# Replacements in a minibinder against a Burkholderiaceae receiver domain

This site asks a binder to cover exposed hydrophobic side chains while accommodating the charged and polar groups around them. Leucines and alanines on a helix, a strand and the adjoining loops lie among glutamates, arginines and glutamines. The target is a response regulator receiver domain-containing protein from Burkholderiaceae, and the sequence may represent just one domain.

Target sequence: MDPFAPAPKVTVWRMPRPASLQNHLLMIADDDQLACQSAAQVLRLAGFEVLTAYSGQEALRLARAAQPAVAILDLSMRIGNGWDTATTLRDEAQEMLLIAHTGFSTHSEWQRAESCGFDAYFVKPCDHDRLIGLIREFLGSCPRANSD

Starting binder, 67 residues: SSVEEIDIDHVVPPGYDPEAEAREMAEILRRAGRRDPNVEVTVEIPGMYRDEDGNTVVEMRVRKRRR

Modelled complex:
Amino acid sequence: MDPFAPAPKVTVWRMPRPASLQNHLLMIADDDQLACQSAAQVLRLAGFEVLTAYSGQEALRLARAAQPAVAILDLSMRIGNGWDTATTLRDEAQEMLLIAHTGFSTHSEWQRAESCGFDAYFVKPCDHDRLIGLIREFLGSCPRANSD
Amino acid sequence: SSVEEIDIDHVVPPGYDPEAEAREMAEILRRAGRRDPNVEVTVEIPGMYRDEDGNTVVEMRVRKRRR
């Protein structure tokens, strides 16, 4: 097993099955602000409501405030690094769909992401159609909200 | 009754509109809070300031109070 071999471009390890997830809000966390806003715009044009976070700390605070259904996280964020952010997000939001979208492209990084609790892993540049499809599948499988 | 207060610093680079971003984010946060009718949510923007890199940092405060 070569730890430096390329990771697959897209991996889906699992799809969470939430009993009580009651929103369709996405969050994107990436410290590259232009990339973050560009990805957010693609998702907004596909019909999603999207919060943007430009640091791991901002992502954690937004997740606590808004409890997004899906978080898309770049692992290379500097402050608090993406790995620590991912571990905390997973611990605090067991039913959230947690997606890595990252330039980290080695097999060892890919394995680490699974171990941190990511449900899916997308190597940059993003296959947007695959990403949107995964999110729609997840949101379509959630129980209907009882509020409203 | 419990109160949860969450402070968020949103960093807006030059070339973007910090008031427009903050307004949009605040509305999303308020909508998210209204999904639970037993929770009252307020979102405040106490201030903005410029950091050393020329970004505008928008200070946001979310308060959640269970009724």

Every structure and effect described here comes from computed models of the interface, with nothing measured.

At the start, the binder's first strand, including Ile6, Ile8 and His10, runs along the target helix spanning Glu58 to Ala66. A binder loop reaches target Gln33 and Gln37, and the binder's first helix lies over target Leu25, Glu49, Leu51 and Leu62. Each round makes replacements in the template, meaning the best binder so far, and is compared with it.

## Round 1: His10→Gln + Glu21→Asp

Predicted affinity is much lower with His10→Gln + Glu21→Asp. In the template, His10 rests against target Tyr54 and hydrogen bonds to target Glu58, while Glu21 only grazes the target. Glutamine can donate a hydrogen bond but has no ring, and aspartate is less suited to a helix than glutamate. Either could matter, but the complex is too uncertain to show new contacts.

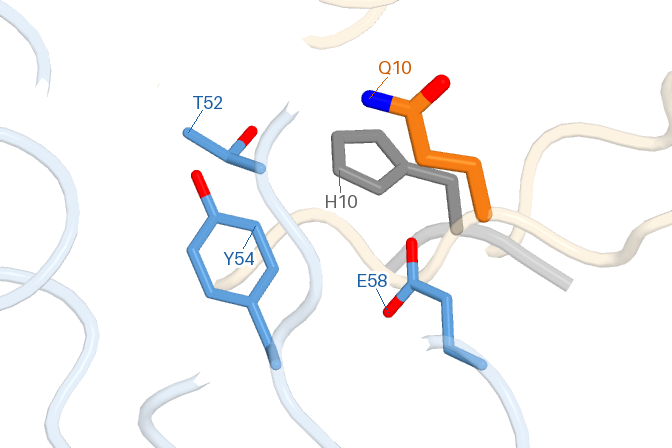
His10→Gln near target Thr52, Tyr54 and Glu58, with the old side chain gray, the new one orange and target residues blue. These views use one predicted model apiece and draw its polar contacts as dashes; the discussion ignores those that don't recur across predictions.

## Round 2: Pro13→Asn + Ile28→Asn

Pro13→Asn + Ile28→Asn scores far below the template. Ile28 spans target Leu25, Glu49 and Leu51, whereas Asn28 reaches only Leu51, and binder Ala32 loses target Ala66. Asn13 keeps proline's contact with target Gln33 and adds a backbone hydrogen bond. Placing an amide on a hydrophobic patch plausibly costs more than this and other new hydrogen bonds return, though removing proline may also loosen the loop.

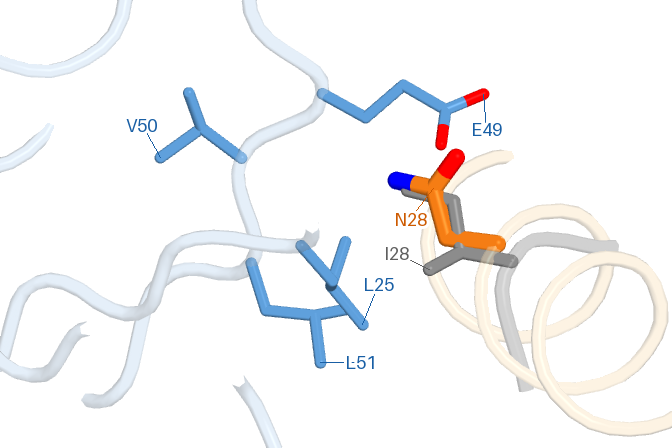
Ile28→Asn beside target Leu25, Glu49, Val50 and Leu51.

## Round 3: Tyr16→Val + Lys64→Thr

The modelled interface deteriorates with Tyr16→Val + Lys64→Thr. Valine still touches target Gln37 from the binder loop, as tyrosine does. The clearer change is on the binder's fourth strand, where Lys64 hydrogen bonds to the backbone of target Arg64 and Ala65, and threonine makes no lasting contact. It is probably too short to reach that helix end.

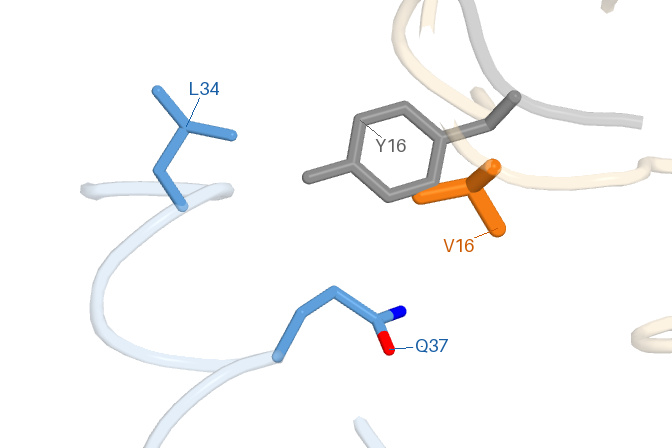
Tyr16→Val with target Leu34 and Gln37.

## Round 4: Ile6→Thr + Met25→Trp

Ile6→Thr + Met25→Trp brings a large predicted loss. Thr6 retains target Arg61 and Ala65 but gives up isoleucine's contact with target Arg64. In the binder helix, Met25 lies against target Leu62, while tryptophan sits on Leu51 and Thr52 instead. Binder His10 also loses its hydrogen bond to target Glu58. The bulky ring may disturb this polar corner, although the thinner packing at position 6 could contribute.

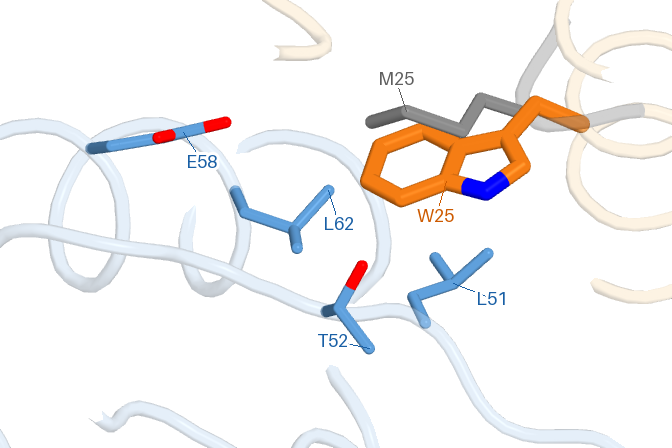
Met25→Trp among target Leu51, Thr52, Glu58 and Leu62.

## Round 5: Asp9→Asn + Met25→Arg + Lys64→Arg

Predicted affinity is higher with Asp9→Asn + Met25→Arg + Lys64→Arg. In place of methionine's contact with target Leu62, Arg25 lies along target Leu51, hydrogen bonds to the side chain and backbone of Thr52, and forms a salt bridge with Glu58. A hydrocarbon stem with a charged tip suits this mixed surface.

Asn9 remains marginal to target Glu58 but removes a nearby negative charge, and binder Arg64 makes lighter contact than lysine. Arg25 is the likeliest source of the gain, though it is not isolated. All three replacements enter the template.

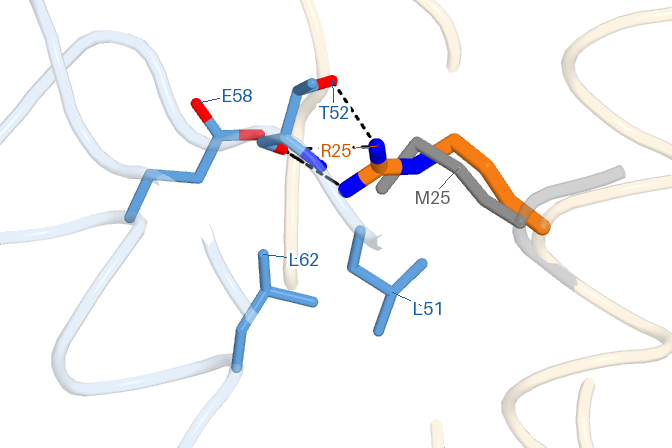
Met25→Arg with target Leu51, Thr52, Glu58 and Leu62.

## Round 6: Asp7→Glu + Ile28→Arg + Ala32→Trp

The predicted effect of Asp7→Glu + Ile28→Arg + Ala32→Trp is strongly negative. No reliable arrangement of the complex emerges, so only the old contacts offer clues. Asp7 bonds to target Arg61 through the backbone, which glutamate could also do. Ile28 covers the patch around target Leu51 and Ala32 sits against target Ala66, so much larger side chains here may hold the binder helix off the surface.

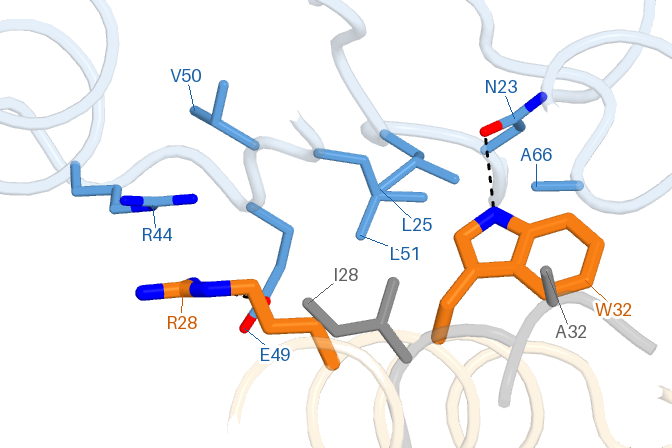
Ile28→Arg + Ala32→Trp near target Leu25, Glu49, Leu51 and Ala66.

## Round 7: Asp7→Arg + Thr42→Glu

Asp7→Arg + Thr42→Glu scores above the template. Position 7 keeps its backbone hydrogen bond to target Arg61, and position 42, on the binder's second strand, has no persistent target contact before or after. The contacts do not explain the gain, which might reflect charge distribution or the binder's own fold. Both replacements are carried forward.

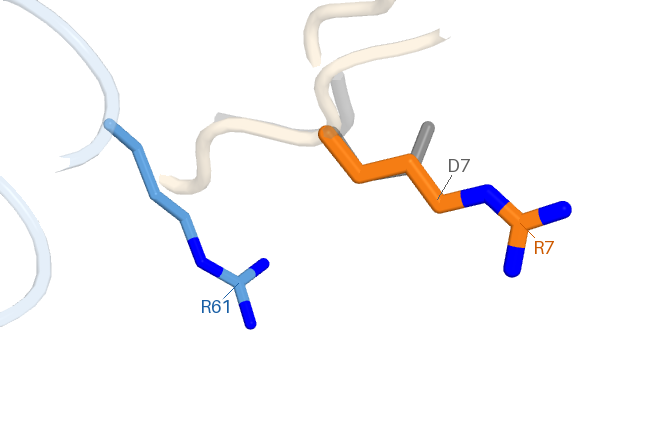
Asp7→Arg next to target Arg61.

## Round 8: Asn9→Asp + Arg25→Met + Arg64→Lys

With Asn9→Asp + Arg25→Met + Arg64→Lys, which undoes round 5, the modelled interface deteriorates sharply. Met25 contacts target Leu51 and Leu62 but cannot supply arginine's bonds to Thr52 and Glu58, and Asp9 returns a negative charge near that glutamate. Lys64 regains its fuller contact with the target helix end, evidently without compensating. This supports the round 5 set as a whole, without separating its members.

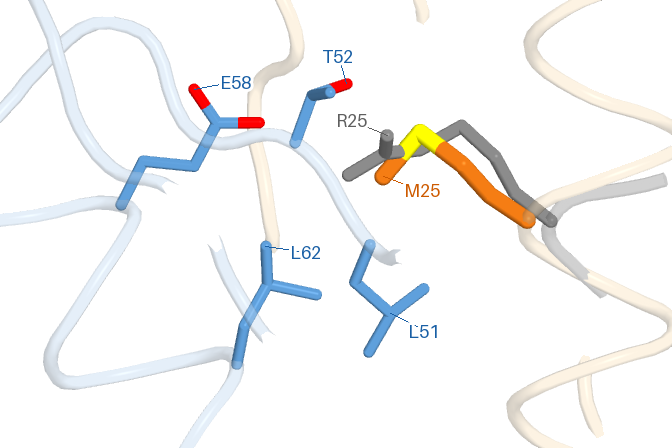
Arg25→Met among target Leu51, Thr52, Glu58 and Leu62.

## Round 9: Asn9→Ser + Tyr16→Phe + Ile28→Met

A large predicted loss follows Asn9→Ser + Tyr16→Phe + Ile28→Met. Ser9 stays peripheral and Phe16 keeps target Gln37. Met28, however, trades target Leu25 and Glu49 for Val50 while retaining Leu51, and binder Arg35 loses its hydrogen bonds to the backbone of target Ala66 and Gln67. Hydrophobicity alone may be insufficient at position 28, where an unbranched chain could seat the helix differently.

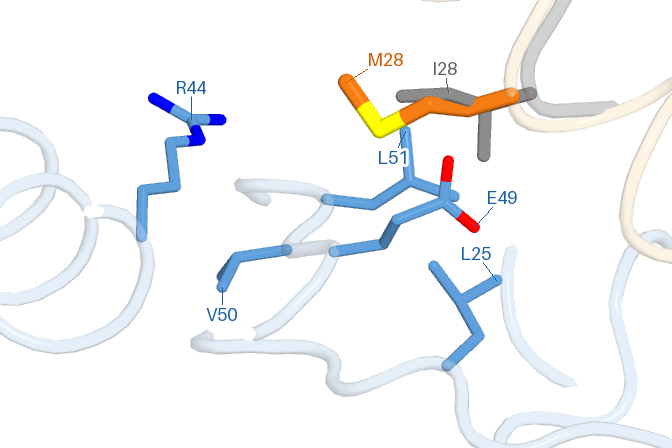
Ile28→Met with target Leu25, Glu49, Val50 and Leu51.

## Round 10: Tyr16→Leu + Ile28→Met + Arg31→Thr

Predicted affinity is far lower for Tyr16→Leu + Ile28→Met + Arg31→Thr. Leu16 maintains the contact with target Gln37, while Met28 again shifts from target Leu25 and Glu49 toward Val50. Threonine, short and neutral, cannot reproduce the salt bridge from Arg31 to target Glu49. Binder Arg25 also loses target Leu51 and a hydrogen bond to Thr52, suggesting that the disturbance spreads along the helix.

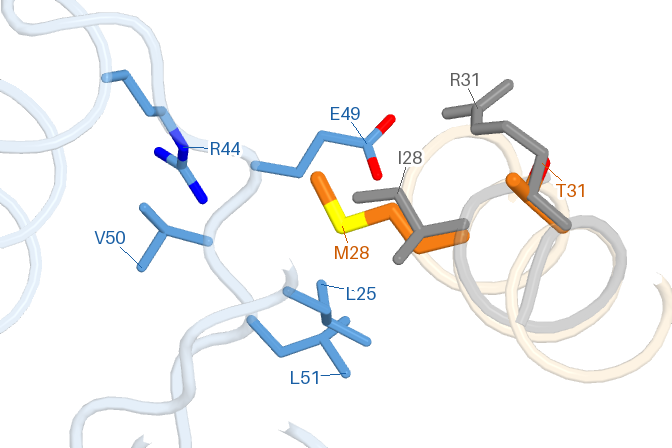
Ile28→Met + Arg31→Thr beside target Leu25, Glu49, Val50 and Leu51.

## Round 11: Asn9→Glu + Arg25→Gln + Arg35→Met

Asn9→Glu + Arg25→Gln + Arg35→Met has a large negative predicted effect. Gln25 preserves the contact with target Leu51 and the bond to the Thr52 backbone, but loses the Thr52 side chain and the Glu58 salt bridge. Met35 touches target Asn23 and Glu49, without arginine's bonds to the Ala66 and Gln67 backbone. Glu9 adds an acid near target Glu58. Together these changes plausibly weaken both hydrogen bonding and charge complementarity.

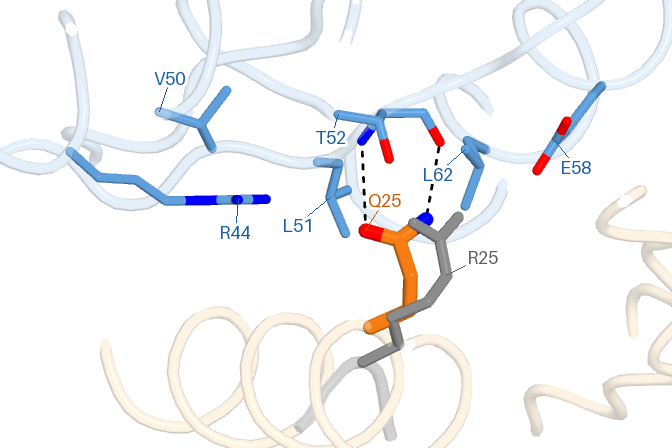
Arg25→Gln with target Leu51, Thr52, Glu58 and Leu62.

## Round 12: Tyr16→Ile + Gly47→Arg

The modelled interface improves with Tyr16→Ile + Gly47→Arg. Isoleucine takes over tyrosine's contact with target Gln37, so an aromatic ring appears dispensable there. Position 47, on the binder's third strand, has no sustained target contact as either residue. Binder His10 gains packing against target Glu58, but the contacts leave the cause largely open. Both replacements join the template.

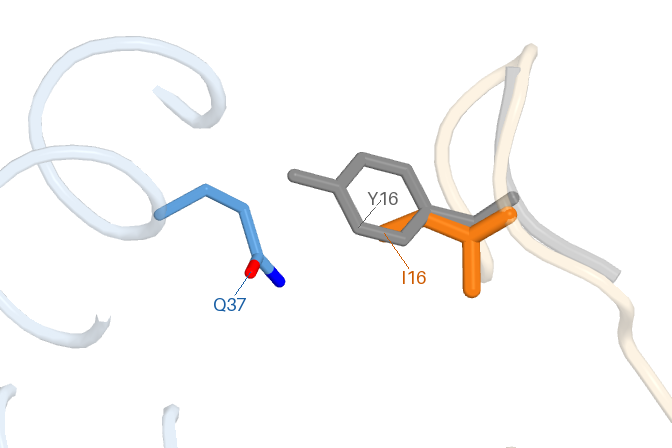
Tyr16→Ile against target Gln37.

## Round 13: Asn9→Ile + Arg25→Phe

Asn9→Ile + Arg25→Phe falls far below the template in predicted affinity. Phenylalanine covers target Leu51, Thr52 and Leu62, but offers nothing to replace arginine's hydrogen bonds and salt bridge. Ile9 only brushes target Glu58 and Arg61. Binder Arg7 also loses its bond to target Arg61, and Ile16 leaves Gln37. Hydrophobic coverage seems a poor exchange for the polar network.

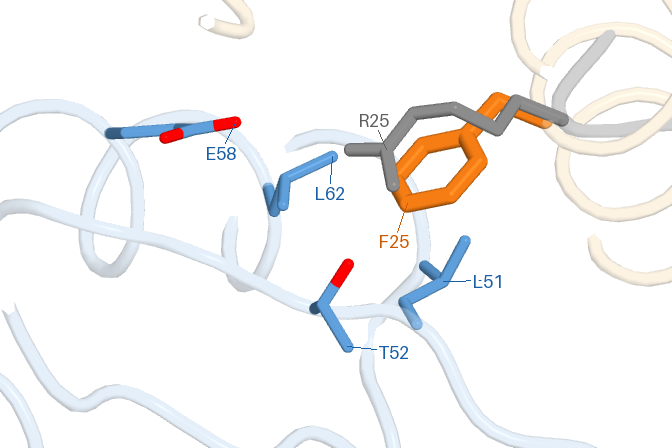
Arg25→Phe among target Leu51, Thr52, Glu58 and Leu62.

## Round 14: Ile6→Phe + Arg25→Phe

Ile6→Phe + Arg25→Phe produces a large predicted loss. Phe25 sits on target Leu51 and Thr52, again without the bonds to Thr52 and Glu58. Phe6 keeps target Arg64 and Ala65 but loses Arg61, and binder Val62 comes away from target Ala65. Seeing Phe25 with different partners in rounds 13 and 14 strengthens the case against it, while leaving the effect of Phe6 uncertain.

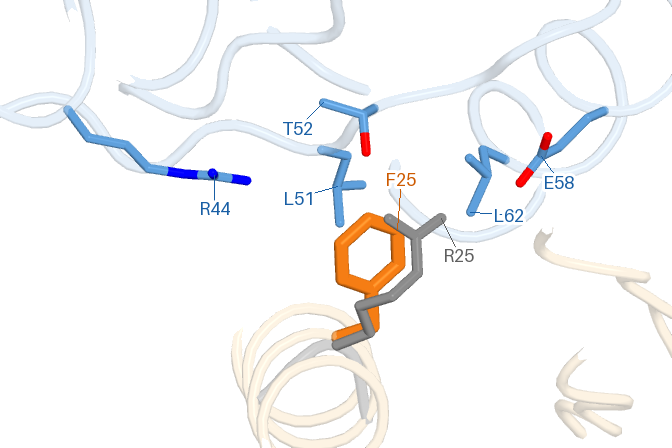
Arg25→Phe with target Arg44, Leu51, Thr52, Glu58 and Leu62.

## Round 15: Asn9→Lys + Ile28→Val + Arg64→Thr

For Asn9→Lys + Ile28→Val + Arg64→Thr, predicted affinity is much lower. Lys9 forms no salt bridge with nearby target Glu58. Val28 touches the same target residues as isoleucine, though with one carbon fewer it may fill the space less well. Thr64 loses the hydrogen bond to the target Ala65 backbone, echoing round 3, and binder Ile16 loses target Gln37. Several small deficits may be adding up.

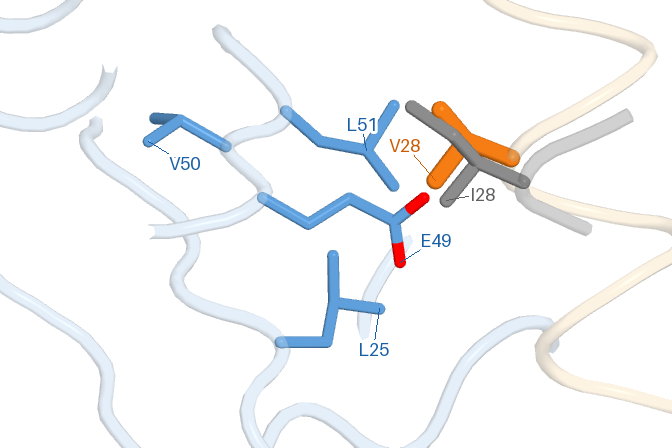
Ile28→Val beside target Leu25, Glu49, Val50 and Leu51.

## Round 16: Glu21→Tyr + Leu29→Val

The modelled interface deteriorates greatly under Glu21→Tyr + Leu29→Val, and the binder cannot be placed with confidence. In the template, Leu29 rests on target Ala65 and Ala66, while Glu21 has no regular target partner. Valine is shorter than leucine and less favorable in a helix, so it could weaken both packing and fold. A contribution from the bulky tyrosine cannot be excluded.

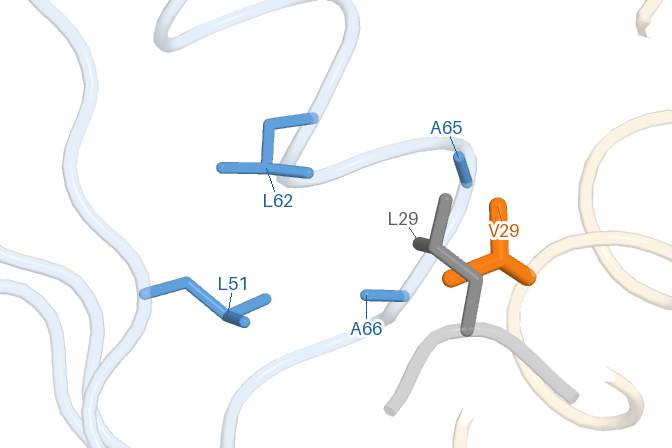
Leu29→Val near target Leu51, Leu62, Ala65 and Ala66.

## Round 17: Asn9→His + Glu21→Gly

Asn9→His + Glu21→Gly scores far below the template. His9 skims target Glu58 and Arg61, and position 21 still has no stable target contact, so the contacts give no clear explanation. Glycine may destabilize the binder helix that presents Arg25 and Ile28.

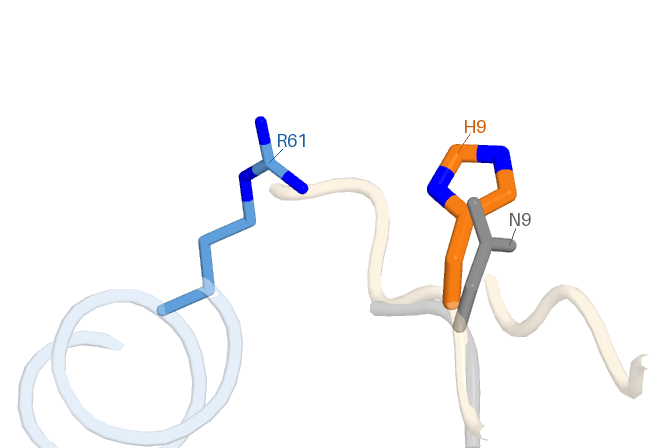
Asn9→His next to target Arg61.

## The resulting binder

The best design is the template from round 12. It carries Asp7→Arg + Asp9→Asn + Tyr16→Ile + Met25→Arg + Thr42→Glu + Gly47→Arg + Lys64→Arg. Its interface is confidently modelled, and its predicted affinity is far higher than that of the starting binder.

Final sequence: SSVEEIRINHVVPPGIDPEAEARERAEILRRAGRRDPNVEVEVEIPRMYRDEDGNTVVEMRVRRRRR

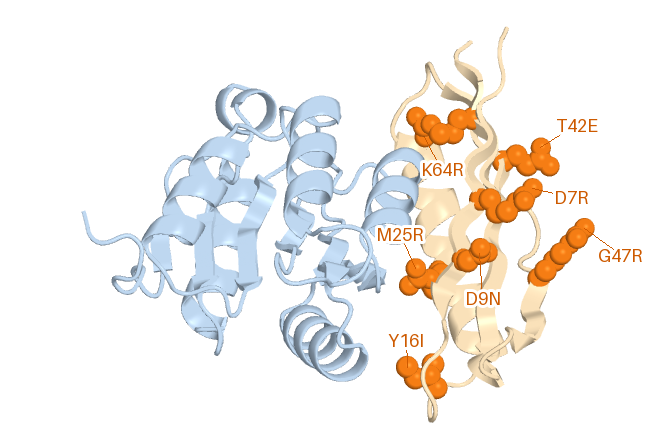
The whole final complex, with the target pale blue, the binder pale orange and side chains that differ from the start as orange spheres.

## What this target wants from a binder

The predictions favor compact hydrophobic packing bordered by long, positively charged side chains. Because replacements always come in groups, preferences at single positions remain inferences.

On the binder helix, the best-supported choices are arginine at 25, linking target Leu51, Thr52 and Glu58, and isoleucine at 28, covering target Leu25, Glu49 and Leu51. Leu29 and a small residue at 32 fit the target's Ala65 and Ala66 patch. Arg31 pairs with target Glu49, and Arg35 reaches the backbone of target Ala66 and Gln67.

On the binder strands, the favored arrangement has Ile6 and Ile8 against the target helix, His10 between target Tyr54 and Glu58, and Val62 on target Ala65. Position 64 appears to need a long hydrogen bond donor that reaches the helix end. In the loop, Pro13 and Ile16 cover target Gln37.

The predictions argue against neutral or aromatic residues at 25, a change of size, shape or polarity at 28, threonine at 64, and probably acids at 9. Positions with little target contact also deserve care, since every variant that replaces binder Glu21 shows a large predicted loss.